User: The target is a TIR domain-containing protein: MKQVFVSFHYTAKDKSVNGFGNYVGEFNPDDYLNDLRNFILDLEEKITKVFEDQTKIPCAIKVMFWR

The starting minibinder is: HEYLSYRPASPEDQEDIDEEKINRMIDTLEKLRDETENEVIQIALEKAIDALEILREQGAMSLKQFKKVLYLIYLDYKDEPGFDAEALLDVINQ

Modelled complex:
């Protein structure tokens, strides 16, 4: 497991709010070496869950940068 | 250990949004996406284009924060063969 830094933008599904954020979490990069798009989808899904749990706002999350 | 931070767009981020300027930024990013063979860059630029399309529709995104994220991409990939990083820098400096 390794830490990943992510920059993302978010938009509420009802379009009431949008903005940018950062996320740090753990993942196993070896599981995604040949499946970068699945890695990004899993990141977006995980960040969406964490974001919605904290804000109670259903959002679309788009990962723009990760390291 | 997990960390999340976020910042909503604010009225101060809503400068006069020129749709033609946004369209030119999108066109440049699409060209860069199509010219590079690096899948990481392709996906990052796709997501940046998605963000600009949302800005064009809603008019309320921090272009300053958007450009900061583009600058992170620039710093990581400025030496990548086949990627015109100076064109990305031009988008950032608009």
């Amino acid at each position: 497991m390794k830490q990943v830094f992510v920059s993302f933008h978010y938009t509420a599904k009802d379009k009431s709010v949008n903005g940018f954020g950062n996320y740090v979490g753990e993942f196993n990069p070896d599981d995604y070496l040949n499946d970068l798009r699945n890695f990004i989808l899993d990141l977006e899904e995980k960040i969406t869950k964490v974001f919605e749990d904290q804000t109670k706002i259903p959002c679309a999350i788009k990962v723009m940068f990760w390291r | 250990h997990e960390y999340l931070s976020y910042r909503p767009a604010s009225p101060e981020d809503q400068e006069d949004i020129d749709e033609e300027k946004i369209n030119r930024m999108i066109d440049t990013l699409e060209k860069l996406r199509d010219e590079t063979e690096n899948e990481v860059i392709q996906i990052a630029l796709e997501k940046a284009i998605d963000a600009l399309e949302i800005l064009r529709e809603q008019g309320a995104m921090s272009l300053k924060q958007f450009k900061k994220v583009l600058y992170l991409i620039y710093l990581d990939y400025k030496d990548e063969p086949g990627f015109d990083a100076e064109a990305l820098l031009d988008v950032i400096n608009q």

Reply: Every structure and binding outcome here is a computed prediction, not a measurement.

User: For the first trial, should I expect S5N/F66L to boost binding?

Reply: No, expect about the same binding, so the starting design remains the parent, the best design so far. In the binder's first strand, N5 keeps serine's backbone pairing with target N22 and adds hydrogen bonds to that residue. In helix 3, F66 rests against target F20 and M64, whereas leucine only grazes M64. The pair cannot reveal either mutation's separate effect.

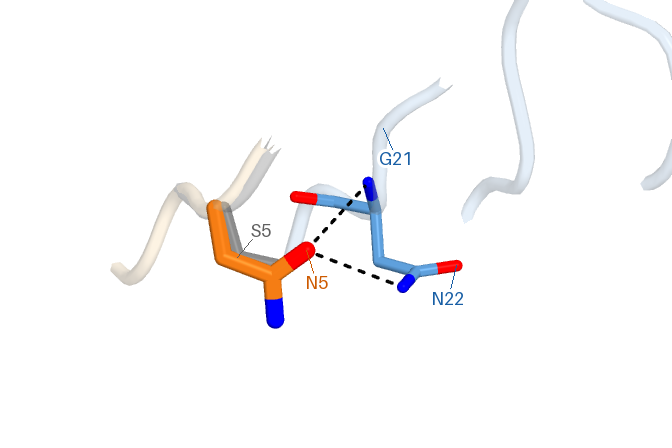
S5N beside target G21 and N22, with the old side chain gray, the new one orange and target residues blue. The close-ups each come from a single predicted structure, whose polar contacts are dashed; the text counts only contacts that most of the models share.

User: Explain whether R7D/E46R gains or loses affinity compared with the parent.

Reply: Neither; predicted affinity is conserved, and the parent stays. Strand position 7 still pairs with target F20 through its backbone and adds a backbone hydrogen bond to target Y10. In helix 2, E46R replaces a salt bridge to target R37 with neighboring positive charges. Either that bridge matters little or the other mutation offsets its loss.

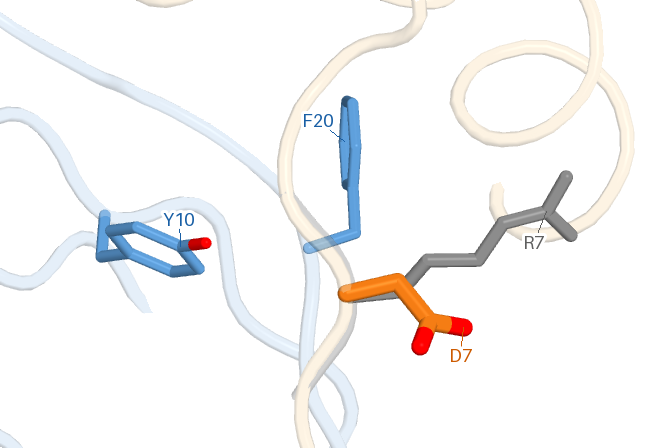
R7D with target Y10 and F20.

User: If we introduced A60I, should we expect the binder to improve?

Reply: Yes, improvement is expected, and A60I is carried forward. This loop alanine makes a backbone hydrogen bond to target N18, while isoleucine lies against target H9, N18 and G19. The larger nonpolar side chain probably covers surface that alanine cannot reach. Helix 2 contacts also shift, with binder A51 meeting target M64.

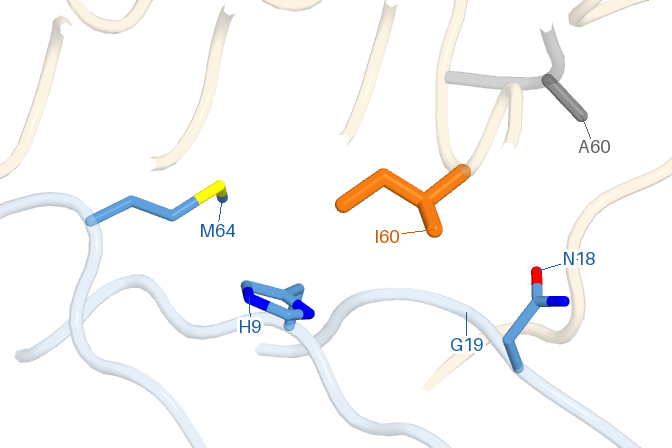
A60I near target H9, N18, G19 and M64, with the old binder laid onto the new pose.

User: Good or bad for binding: A51K?

Reply: Very bad, by prediction, so the parent stays. A51 in helix 2 sits against target M64. The variant has no reliably modelled placement, so its contacts are unknown, but a long, charged lysine plausibly fits poorly against this nonpolar patch near target K62.

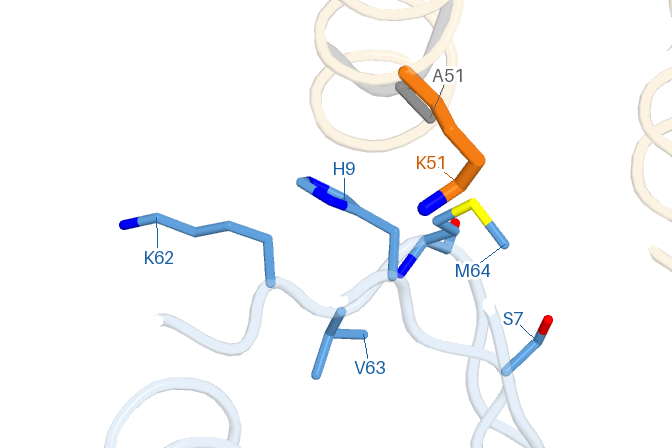
A51K laid onto the parent's pose, with target S7, H9, K62, V63 and M64.

User: Does Q65F compromise recognition of the target?

Reply: Yes, predicted recognition suffers, and Q65 is kept. This helix 3 glutamine touches target F20, and phenylalanine reaches target M64 as well. Elsewhere, binder Q58 loses a hydrogen bond to target T11, and binder K47 leaves target I40. The rigid ring may gain its local contact at the expense of the wider fit.

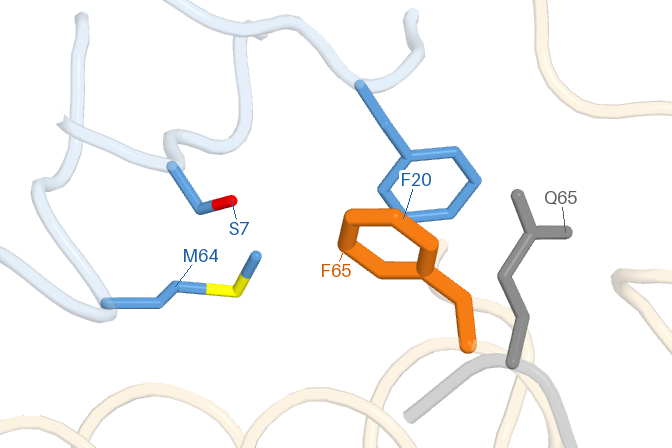
Q65F with target S7, F20 and M64.

User: Should I expect Y3S to boost binding?

Reply: No, expect no real change, and the parent stays. Serine gives up tyrosine's packing against target V24 but keeps the backbone hydrogen bonding to it. This suggests that strand pairing matters more here than the aromatic ring.

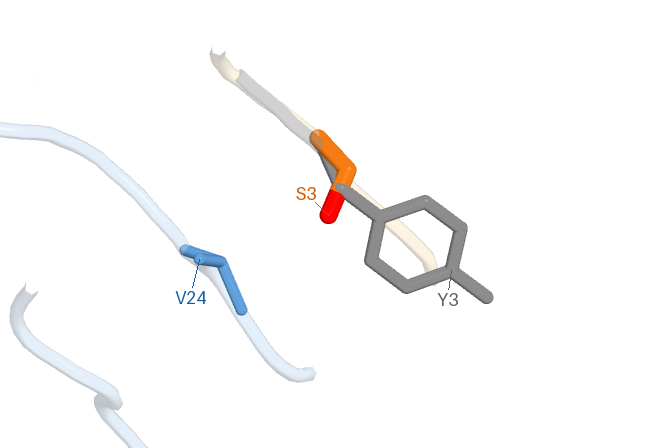
Y3S beside target V24.

User: Does A9V/Q65F gain or lose affinity relative to the parent?

Reply: It loses predicted affinity and is dropped. At loop position 9, valine retains alanine's backbone pairing and packing with target N18, while F65, like glutamine, touches target F20. The contacts of binder Q58 with target T11 and binder K47 with target I40 disappear again. Q65F is already unfavorable alone, so this trial says little about valine.

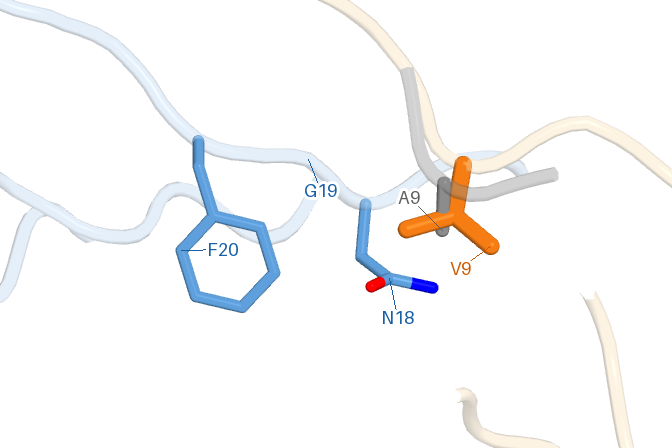
A9V with target N18, G19 and F20.

User: If we introduced P8K, should we expect an improvement?

Reply: No, expect a decline, so P8 stays. This first-strand proline only brushes target Y10, N18 and G19. Lysine reaches target V17, while binder A51 loses contact with target M64. Proline restricts the backbone, so its value may lie in holding the end of the strand in shape.

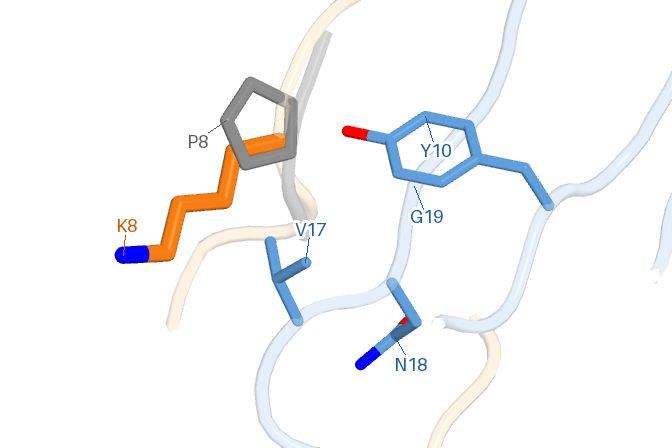
P8K among target Y10, V17, N18 and G19.

User: Is K47R good or bad for binding?

Reply: Good, according to the prediction, and K47R joins A60I in the parent. Before the mutation, this helix 2 lysine leans on target I40. Arginine forms a salt bridge with target E44 and lies along target K62, V63 and M64, while binder E39 gains a salt bridge to target R37. Arginine's broad, flat charged group can pair with an acid and pack at once, which apparently outweighs the nearby positive charge of target K62.

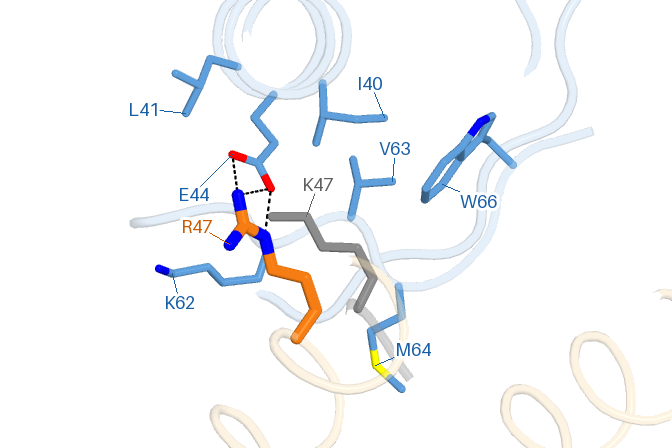
K47R with target I40, E44, K62, V63 and M64.

User: Does D76I compromise recognition?

Reply: Yes, recognition is predicted to weaken, and D76 is retained. This helix 3 aspartate touches target F65 and forms a salt bridge with target R67. Isoleucine contacts both but cannot pair with the charge, which probably explains the decline. Binder I73 also loses its contact with target F65.

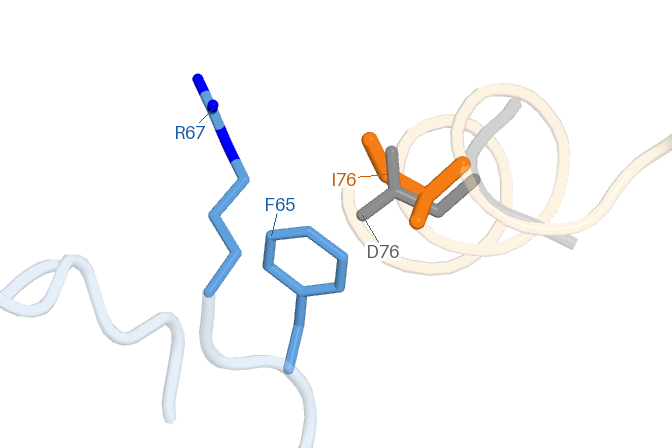
D76I beside target F65 and R67.

User: Should I expect a boost from A44Q/Q65F?

Reply: No, expect a decline, leaving the parent unchanged. In helix 2, A44 hardly reaches target M64, whereas glutamine contacts target F65 and W66 and hydrogen bonds to the W66 backbone. Binder F65 adds target M64 to its contact with F20. However, binder E39 and V40 lose their hold on target L36, R37 and W66. With Q65F present, the decline cannot be assigned to A44Q.

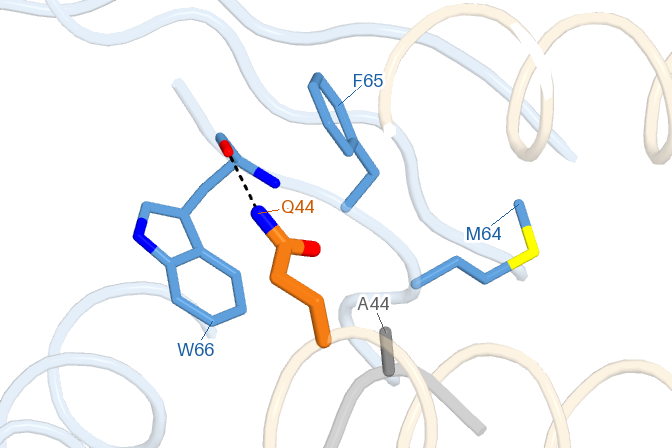
A44Q with target M64, F65 and W66.

User: Explain whether A9V/A44Q gains or loses affinity.

Reply: It is predicted to lose affinity and is not kept. V9 preserves the contacts with target N18 and adds target F20, while Q44 again engages target F65 and W66. Binder E39 and V40 lose the same contacts as in the previous trial. Glutamine may therefore displace that end of helix 2, though its own effect on binding is not isolated.

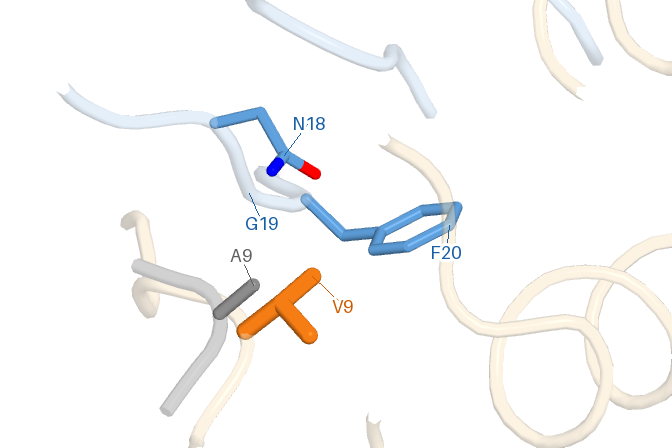
A9V near target N18, G19 and F20.

User: If we introduced A9V alone, should the binder improve?

Reply: No, expect a large decline, so A9 stays. Valine keeps the backbone pairing and packing with target N18, while binder I43 loses target I40 and binder I54 loses target N18. A branched side chain may strain this loop, since every variant with V9 fares worse. The contacts do not explain why the loss is greatest when it comes alone.

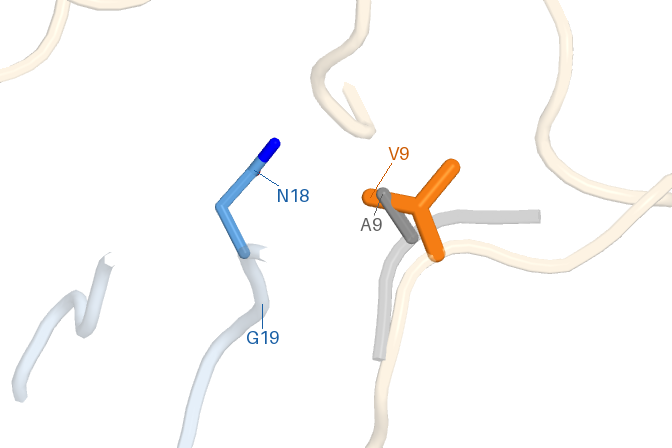
A9V beside target N18 and G19.

User: Good or bad for binding: R47Q?

Reply: Bad, with a large predicted loss, and R47 remains. Glutamine still touches target K62 and V63 and bonds to the V63 backbone, but it loses target M64, and the salt bridge with target E44 becomes a hydrogen bond. Binder E39 also loses its bridge to target R37. A shorter, neutral side chain seems a poor substitute for arginine's reach and charge.

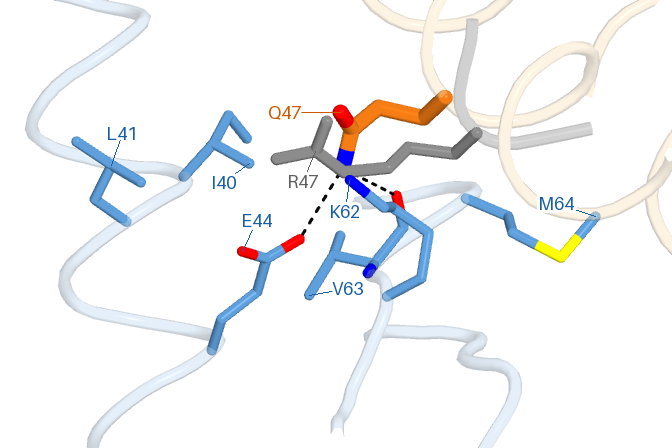
R47Q with target I40, E44, K62, V63 and M64.

User: Does H1V compromise recognition of the target?

Reply: No, predicted recognition is essentially unaffected, and the parent stays. Histidine and valine both merely skim the target around Q3, V24 and E26, so the binder's first residue probably contributes little.

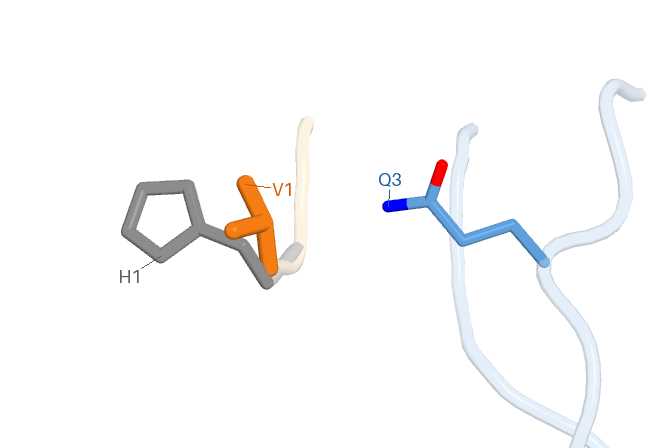
H1V near target Q3.

User: Should I expect V40D/A51I to boost binding?

Reply: Yes, a boost is predicted, and both helix 2 mutations enter the parent. D40 keeps valine's contact with target L36, gives up target W66 and hydrogen bonds to target Y32. Where A51 touches only target H9, isoleucine also reaches target F20, K62 and M64. Unlike lysine, it plausibly fills this largely nonpolar site without burying a charge. Neither mutation is tested alone, so the credit belongs to the pair.

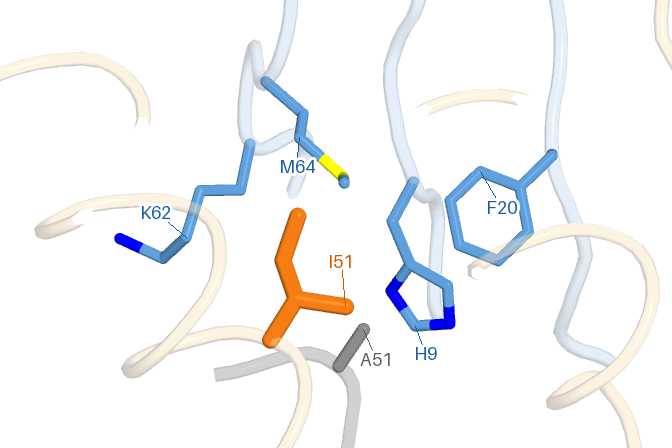
A51I among target H9, F20, K62 and M64.

User: Does F66L gain or lose affinity compared with this parent?

Reply: It loses predicted affinity, so F66 is kept. Both side chains contact target F20 and M64 from helix 3, leaving no obvious cause, though leucine may fill the space less fully than a ring. The earlier neutral result for F66L involves both S5N and a different parent, so context appears to matter.

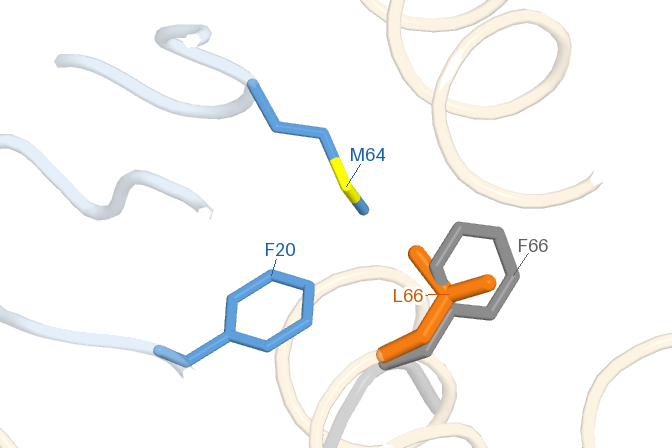
F66L beside target F20 and M64.

User: If we introduced R47L, should we expect the binder to improve?

Reply: No, expect a steep decline, and the parent stays. Leucine contacts target I40, V63 and W66, but forfeits the salt bridge to target E44 and the hydrogen bond to the V63 backbone. Binder F66 also comes away from target F20 and M64. As with glutamine, the result suggests that packing cannot replace a long, positively charged side chain here.

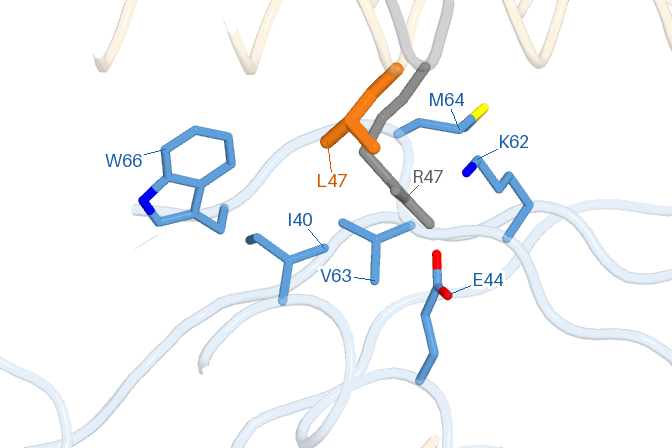
R47L with target I40, E44, K62, V63, M64 and W66.

User: Good or bad for binding: S5N alone?

Reply: Neither, by prediction, so S5 stays. Asparagine keeps the strand's backbone pairing with target N22 and again adds hydrogen bonds to that residue's backbone and side chain. These may simply replace bonds to water, for little net gain.

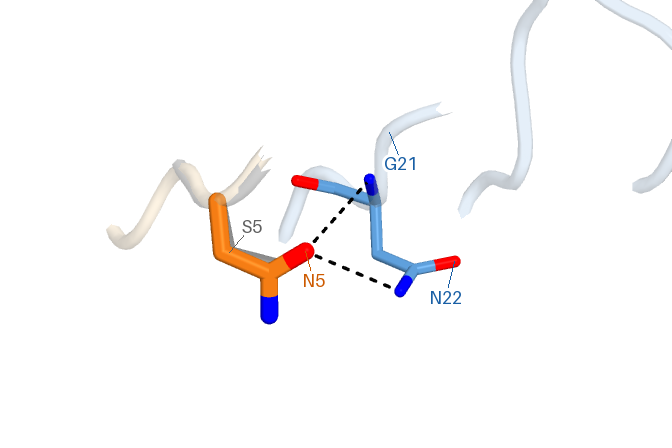
S5N with target G21 and N22.

User: Which design is best overall?

Reply: The V40D/K47R/A51I/A60I variant, which has a confidently modelled interface and is predicted to bind far better than the start: HEYLSYRPASPEDQEDIDEEKINRMIDTLEKLRDETENEDIQIALERAIDILEILREQGIMSLKQFKKVLYLIYLDYKDEPGFDAEALLDVINQ

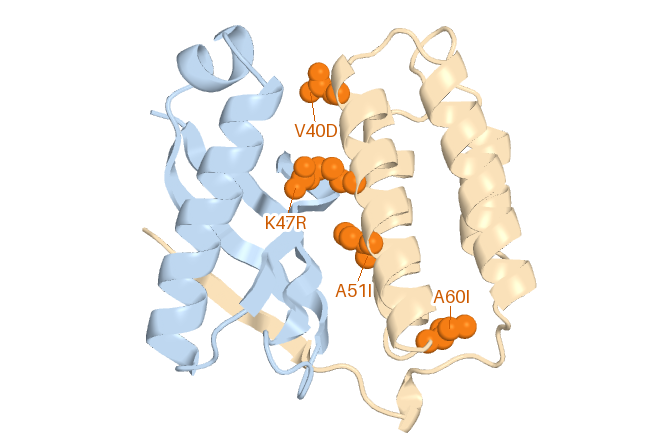
The whole final complex, with the target pale blue, the binder pale orange and side chains that differ from the start as orange spheres.

User: What does this target want from a binder?

Reply: The predictions favor a strand and adjoining loop whose backbone at positions 3, 5, 7 and 9 pairs with target V24, N22, F20 and N18. Binder L4 and Y6 supply hydrophobic packing around target F51. Side chains at 1, 3 and 5 tolerate the changes tried, while proline is preferred at 8 and a small alanine at 9.

On the helices, they favor nonpolar side chains over target F20 and M64, supplied by binder I51, F66 and V69, and against target L36 and W66, supplied by binder I43. Charge is favored where it has a partner, above all binder R47 with target E44, and also binder D76 with target R67. Binder D40, bonded to target Y32, is supported only together with I51. Isoleucine at 60 helps when introduced, although it is not among the final model's main contacts.

The predictions argue against lysine at binder positions 8 or 51, valine at 9, neutral replacements at 47 or 76, phenylalanine at 65 and, in the final setting, leucine at 66. An added contact is not enough by itself, so each should be weighed against what the rest of the interface loses.